# Editing a minibinder against a bacterial winged helix-turn-helix regulator

The target was a bacterial winged helix-turn-helix transcriptional regulator: MGAVARVDRVFDALGDPGRRALVATVAARGSATATELAAELPVTRQAVAKQLGVLMDAGLLQPTRVGRETRYRVTPEPFDDAAAWLVEMGARWDERLAALGRSLTRARASTSSVGVLQHRRTRGKPARPDDGAASGA

The starting binder had 68 residues: SNNKIMAVLDILEVEDEVRKNLGTDPEAVQKGARKFIERYGKSSDSGIRTAVRRNRFLLAVAKLLAAQ

Structure prediction before any mutation:
């Protein structure tokens, strides 16, 4: 499976805040069992088991048997791929933010040229509806 | 290292915050952006530095919206 497909799976699997918290907790501990995760997070043991399954299917966690318990660790390679993808996306993001900055500057200059200061602006143009999950790419 | 893992997770949290709150609660977006910059601002990883630069710009935009 290629790096682009892995990045898509990372972002798909991590769209849920609960799954992000789970991965963050495993990463911070180094490894964790389902019981340890259920004790630390505001979720049931059953919910933890379900979310671990989703994360394993996405390739983000790997299980290891230690005695009678299963310990989970984060698989680092998909996150390295996601970080590299953020570098590529940064240039497009910067272009959009610069365009917004120019738009705000023109609006202020236009207000000054008509001699009206303190004119209320209702808001900038930062968002399109529902555009934002994957860095607004 | 856990830095890339945590940064990716935190970027996704910021993206959720922006989607939900930039228009209605830009102060929440400011708080999130500052926290990201504080945590990752000295990273040498190029992907993380790109994300920090984005959060600095996001902070500036959120400040402008909050001042209205």
């Amino acid at each position: 499976m290629g790096a682009v497909a892995r990045v898509d799976r990372v972002f798909d699997a991590l769209g849920d805040p609960g799954r992000r918290a789970l991965v963050a907790t495993v990463a911070a501990r180094g490894s964790a069992t389902a019981t340890e995760l259920a004790a630390e997070l505001p979720v049931t043991r059953q919910a933890v088991a379900k979310q671990l399954g989703v994360l394993m299917d996405a390739g983000l966690l790997q299980p290891t048997r230690v005695g009678r318990e299963t310990r989970y660790r984060v698989t680092p390679e998909p996150f390295d791929d996601a970080a590299a993808w953020l570098v590529e996306m940064g240039a497009r993001w910067d272009e959009r933010l610069a365009a917004l900055g120019r738009s705000l500057t023109r609006a202020r200059a236009s207000t000054s040229s008509v001699g009206v200061l303190q004119h209320r602006r209702t808001r900038g143009k930062p968002a399109r509806p529902d555009d934002g999950a994957a860095s607004g790419a | 290292s856990n830095n890339k893992i945590m940064a990716v997770l935190d970027i996704l949290e910021v993206e959720d915050e922006v989607r939900k709150n930039l228009g209605t609660d830009p102060e929440a977006v400011q708080k999130g952006a500052r926290k990201f910059i504080e945590r990752y601002g000295k990273s040498s990883d190029s992907g993380i530095r790109t994300a920090v630069r984005r959060n600095r710009f996001l902070l500036a935009v959120a400040k402008l919206l909050a001042a209205q």

Binder helix 1 lay across a largely nonpolar surface that included target Phe11, Leu14, Val23, Ala24 and Phe79, with target Arg20 and Asp80 offering charged partners. Binder helix 3 followed the target helix bearing Val87, Trp93, Asp94, Leu97 and Leu100. All structures, and all gains or losses in binding, were computed rather than measured. Each variant was built from and compared with the incumbent, the best design so far.

## p.Asn2Arg + p.Leu9His + p.Arg19Met

In binder helix 1, Asn2 hydrogen-bonded to the backbone of target Ala27, Leu9 nestled among target Leu14, Arg20, Val23 and Ala24, and Arg19 had no lasting contact. Predicted affinity fell sharply, and no reliable binding mode emerged. A polar ring in Leu9's greasy niche was a plausible cause, though the edits could not be separated.

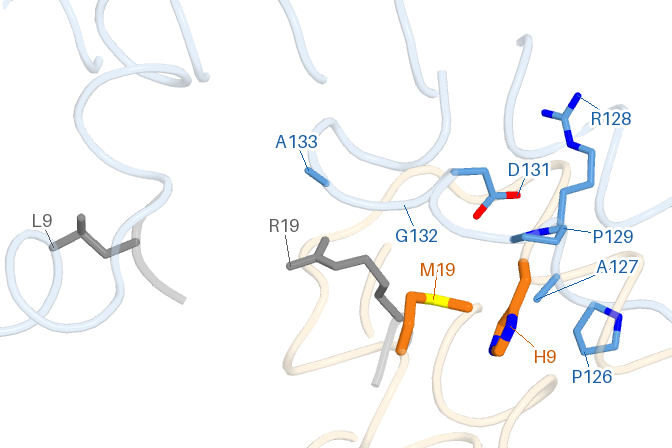
Edits p.Leu9His + p.Arg19Met laid onto the earlier design's pose, with old side chains gray, new ones orange, and target residues including Pro126, Arg128 and Asp131 blue. Here and below, any dashes link polar atoms that lie close in one sampled model; the description keeps to bonds found in a majority of the models.

## p.Glu13Leu + p.Leu65His

Binder Glu13, in helix 1, formed a salt bridge with target Arg20, while binder Leu65, in helix 3, had no consistent partner. This variant was less likely to bind, by the model, and its placement was uncertain. Leucine cannot pair with arginine's charge, which may have contributed.

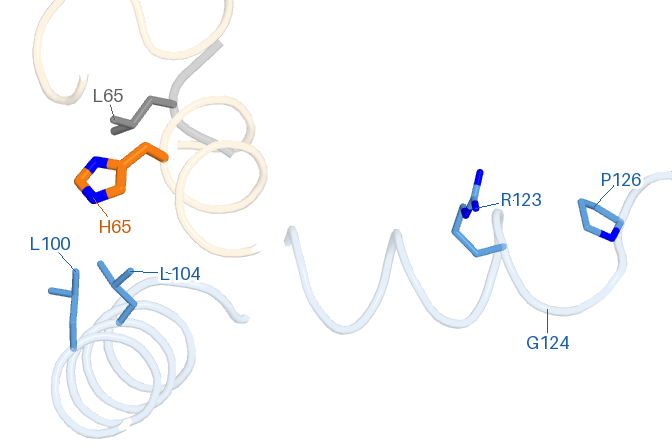
Edit p.Leu65His, with target Leu100, Leu104 and Arg123.

## p.Gly23Glu + p.Phe57Thr

Binder Gly23, in helix 1, made no regular contact, and binder Phe57, in helix 3, rested on target Leu97. Predicted affinity rose, and both edits were carried forward. The smaller Thr57 still met target Leu97, while Glu23 found no steady partner. The contacts did not explain the gain, although glutamate generally suits a helix better than glycine.

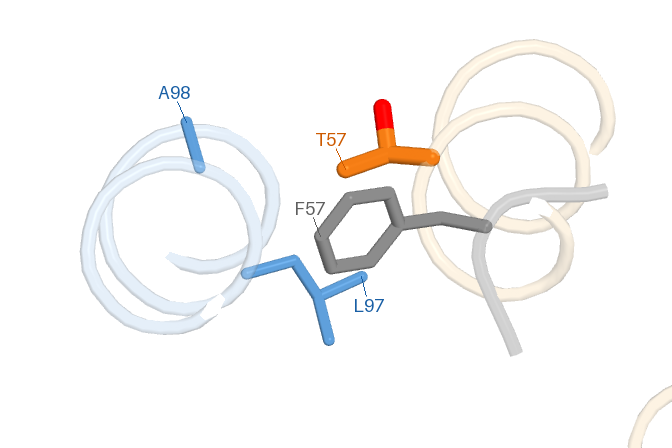
Edit p.Phe57Thr, with target Leu97 and Ala98.

## p.Leu9Lys + p.Glu23Trp

Binder Leu9 occupied the niche around target Leu14 and Val23, whereas binder Glu23 remained unpaired. The edits were predicted to destabilize the complex severely, leaving no dependable structure. Burying lysine's charge among nonpolar groups was probably costly.

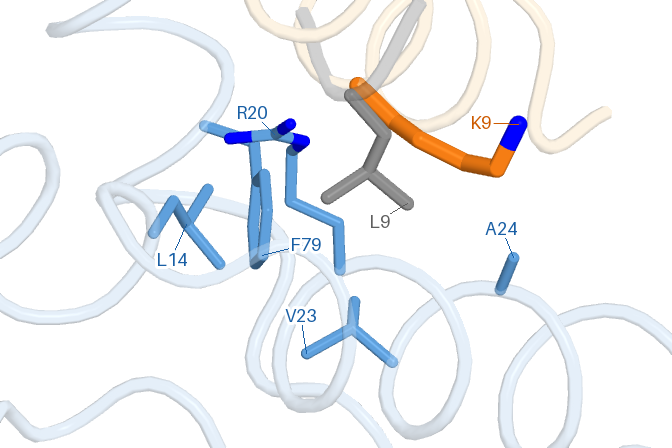
Edit p.Leu9Lys, with target Leu14, Arg20, Val23 and Ala24.

## p.Lys4His + p.Glu13Trp

Binder Lys4, early in helix 1, touched target Ala83 and formed a salt bridge with target Asp80, as binder Glu13 did with target Arg20. Predicted affinity was essentially unchanged, so the incumbent stayed.

Binder His4 hydrogen-bonded to target Asp80 and met target Phe79 and Ala83, while binder Trp13 lay against target Pro17 and Arg20. The binder's Ser1 backbone gained a hydrogen bond to target Asp80 and its Ile5 reached target Pro76, but its Asn2 released target Ala27. The new contacts apparently offset the loss of both salt bridges.

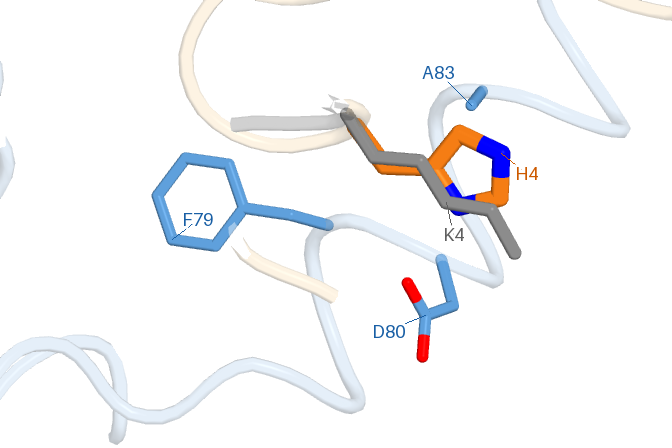
Edit p.Lys4His, with target Phe79, Asp80 and Ala83.

## p.Leu9Phe + p.Thr50Gln

Binder Leu9 sat against target Leu14 and Val23, and binder Thr50, in helix 3, grazed target Val87. The model made this variant far less likely to bind and could not place it reliably. Phenylalanine is nonpolar too, so the niche may have been selective for shape, although Gln50 could also have been responsible.

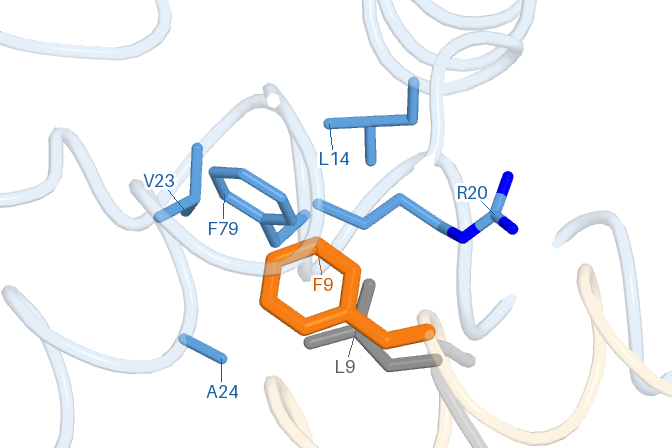
Edit p.Leu9Phe, with target Leu14, Val23 and Phe79.

## p.Lys4Tyr + p.Glu15His + p.Asp16Thr

Along binder helix 1, Lys4 paired with target Asp80, Glu15 leaned on target Trp93, and Asp16 paired with target Arg20. Predicted affinity fell steeply, with no credible pose. Since binder Lys4 had been replaceable once, suspicion fell more on the two lost acidic side chains.

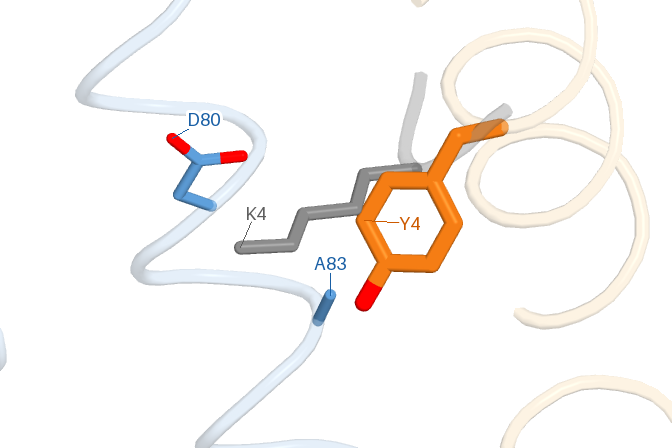
Edit p.Lys4Tyr, with target Asp80 and Ala83.

## p.Glu15Asp + p.Glu23Ala

Binder Glu15 contacted target Trp93, while binder Glu23 had no firm contact. Strong destabilization of the complex was predicted, and its geometry was unresolved. Aspartate keeps the charge but is shorter and less favorable in helices, either of which might have mattered.

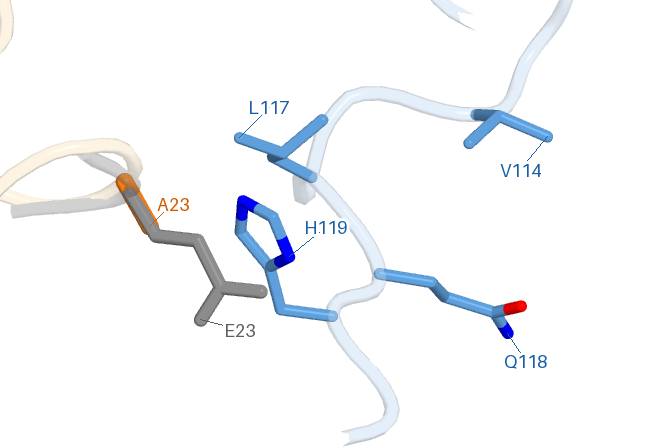
Edit p.Glu23Ala, with target Val114, Leu117 and His119.

## p.Glu15Tyr + p.Val18His

Binder Glu15 lay against target Trp93, and binder Val18, a turn further along, lacked a regular partner. Predicted affinity fell. The binder shifted, its His18 touching and hydrogen-bonding to target Trp93 while its Tyr15 held no contact. The new bond seemingly did not repay the rearrangement.

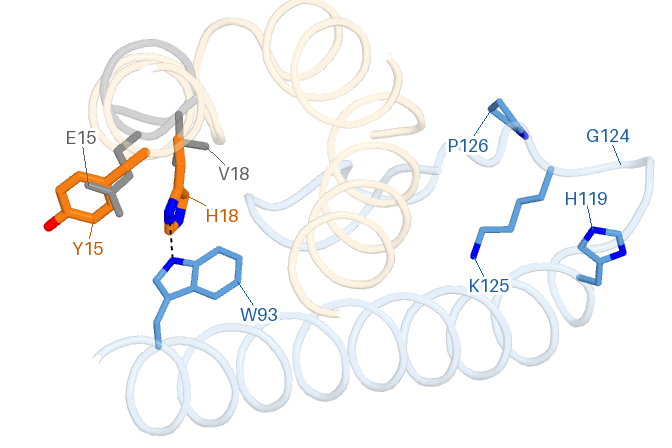
Edits p.Glu15Tyr + p.Val18His, with target Trp93, His119 and Pro126.

## p.Met6Val + p.Glu23Val + p.Arg54Ala

In binder helix 1, Met6 touched target Ala24 and Glu23 was unpaired; in helix 3, Arg54 rested on target Trp93. By the model, binding became less likely. Binder Ala54 met target Trp93 and Asp94, and binder Thr57 gained a hydrogen bond to that aspartate, but neither valine engaged the target. The lost methionine contact and valine's weak helical preference were possible causes.

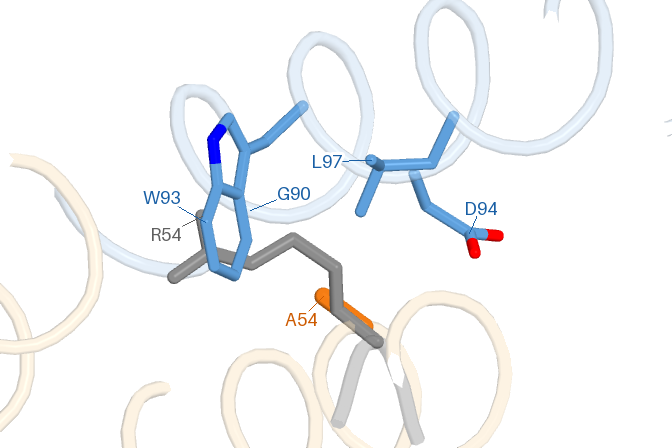
Edit p.Arg54Ala, with target Gly90, Trp93 and Asp94.

## p.Glu15Phe + p.Glu23Ala

The edits again replaced binder Glu15, beside target Trp93, and the unpaired binder Glu23. A large fall in predicted affinity followed, without a trustworthy pose. An aromatic ring seemed no substitute for glutamate, but Ala23, shared with the Asp15 variant, could equally have contributed.

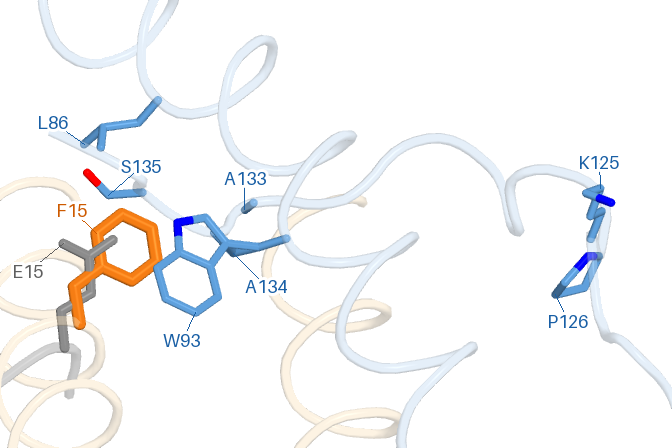
Edit p.Glu15Phe, with target Leu86, Trp93 and Pro126.

## p.Leu9Asn + p.Val18Ile

Binder Leu9 filled the niche by target Leu14 and Ala24, while binder Val18 made no sustained contact. The pair was predicted to destabilize the complex greatly, and no clear arrangement emerged. Asparagine approaches leucine in size, suggesting that the niche also required nonpolar character.

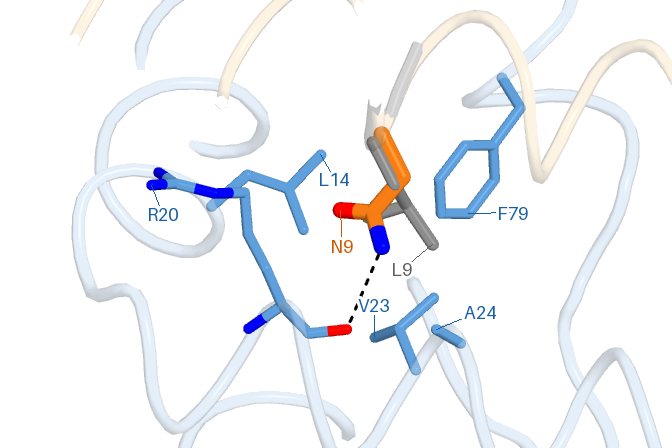
Edit p.Leu9Asn, with target Leu14, Val23 and Ala24.

## p.Lys20Glu + p.Thr57Arg

Binder Lys20, in helix 1, had no stable partner, and binder Thr57 touched target Leu97. The variant was more likely to bind, by the model, and became the incumbent. Binder Arg57 contacted both target Leu97 and Asp94, plausibly because its long chain and positive tip suited these nonpolar and acidic neighbors. Binder Glu20 made no steady contact but may have helped indirectly.

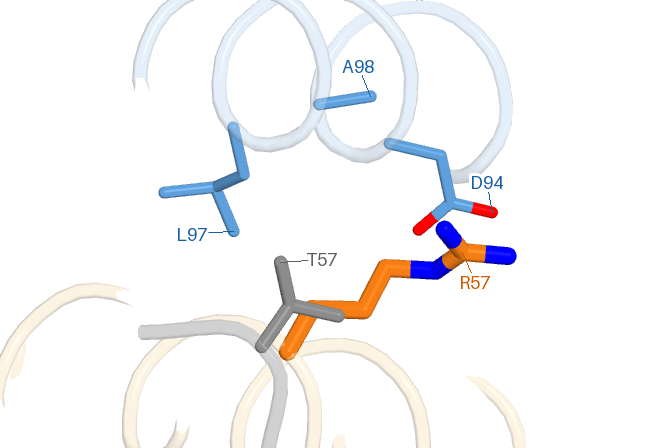
Edit p.Thr57Arg, with target Asp94, Leu97 and Ala98.

## p.Leu12His + p.Ala67Leu

Binder Leu12, in helix 1, pressed against target Phe11, Leu14 and Arg20, while binder Ala67, late in helix 3, brushed target Arg108. Predicted affinity fell heavily, and the binder could not be positioned with confidence. Histidine probably disrupted the nonpolar packing one turn from binder Leu9.

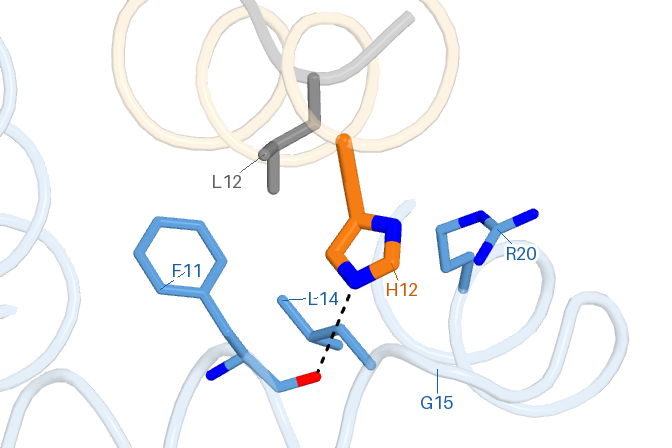
Edit p.Leu12His, with target Phe11, Leu14 and Arg20.

## p.Asp16Trp + p.Thr50Trp + p.Val61Leu

Binder Asp16 formed a salt bridge with target Arg20. On binder helix 3, Thr50 skimmed target Leu86, Val87 and Gly90, and Val61 met target Leu100. Binding became much less likely in the model, which gave no convincing complex. Either the lost charge pair or crowding by the tryptophans could have accounted for this.

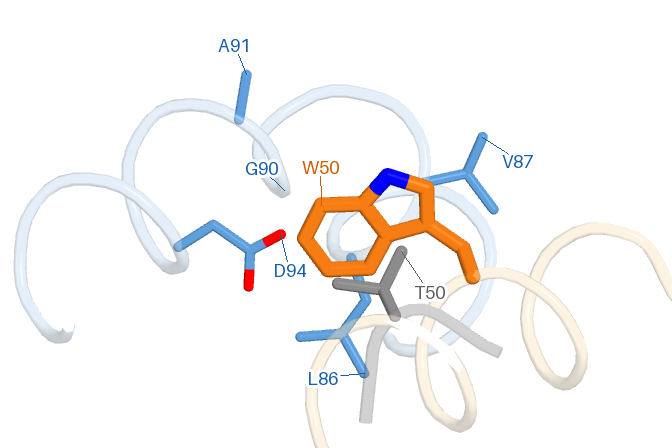
Edit p.Thr50Trp, with target Leu86, Val87 and Gly90.

## p.Leu22Ile + p.Ser46Met + p.Ala51Phe

Binder Leu22, in helix 1, only just reached target Leu100. In binder helix 3, Ser46 grazed target Val87 and Ala51 lacked a lasting contact. The edits were predicted to stabilize the complex, and all were kept.

Binder Phe51 covered target Ala83, Leu86 and Val87, binder Ile22 met target Leu117, and binder Met46 had no steady partner. Elsewhere, the binder's Ile5 reached target Pro76, its Leu9 reached target Phe79, and its Arg54 hydrogen-bonded to the backbone of target Leu86. Added nonpolar burial was a likely reason, though no edit was tested alone.

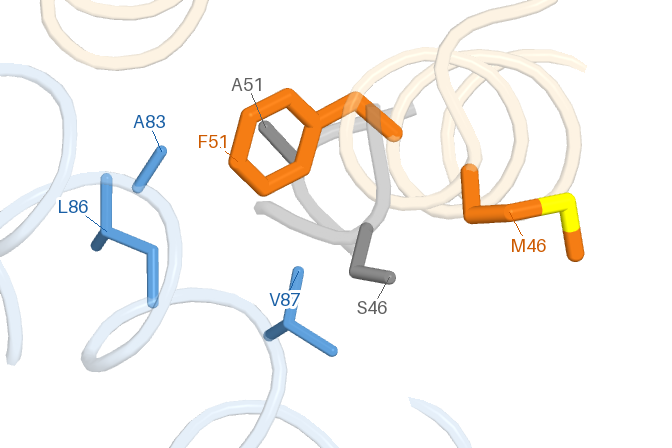
Edits p.Ser46Met + p.Ala51Phe, with target Ala83, Leu86 and Val87.

## The final design and what the target favored

The best design carried p.Lys20Glu + p.Leu22Ile + p.Gly23Glu + p.Ser46Met + p.Ala51Phe + p.Phe57Arg. Its predicted affinity was far above that of the start, and its interface was modelled with confidence.

Its sequence was: SNNKIMAVLDILEVEDEVRENIETDPEAVQKGARKFIERYGKSSDMGIRTFVRRNRRLLAVAKLLAAQ

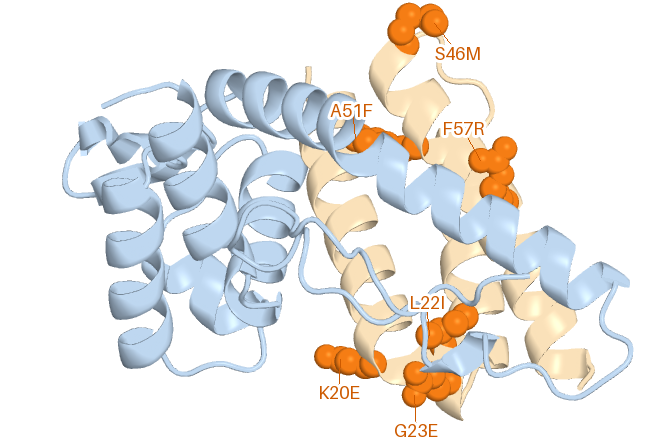
The final complex, with the target pale blue, the binder pale orange, and side chains that differ from the start as orange spheres.

On binder helix 1, the predictions favored leucines at positions 9 and 12, facing the nonpolar surface around target Leu14. They also favored retaining binder Met6 against target Ala24, binder Asp16 against target Arg20, and binder Glu15 and Glu23, which ended beside target His119 and Val114, respectively. Binder positions 4 and 13 tolerated a joint exchange of salt bridges for rings that made other contacts.

On binder helix 3, the favored pattern was a compact residue at position 50, an aromatic ring at 51 over target Leu86 and Val87, arginines at 54 and 57 near target Asp94, and a small nonpolar residue at 61 against target Leu100.

The predictions argued against polar, charged or aromatic replacements for binder Leu9, histidine at position 12, shorter or aromatic side chains at 15, and loss of the acid at 16. Because edits always came in combination, each preference remained an inference, with the most repeated support at binder positions 9 and 15.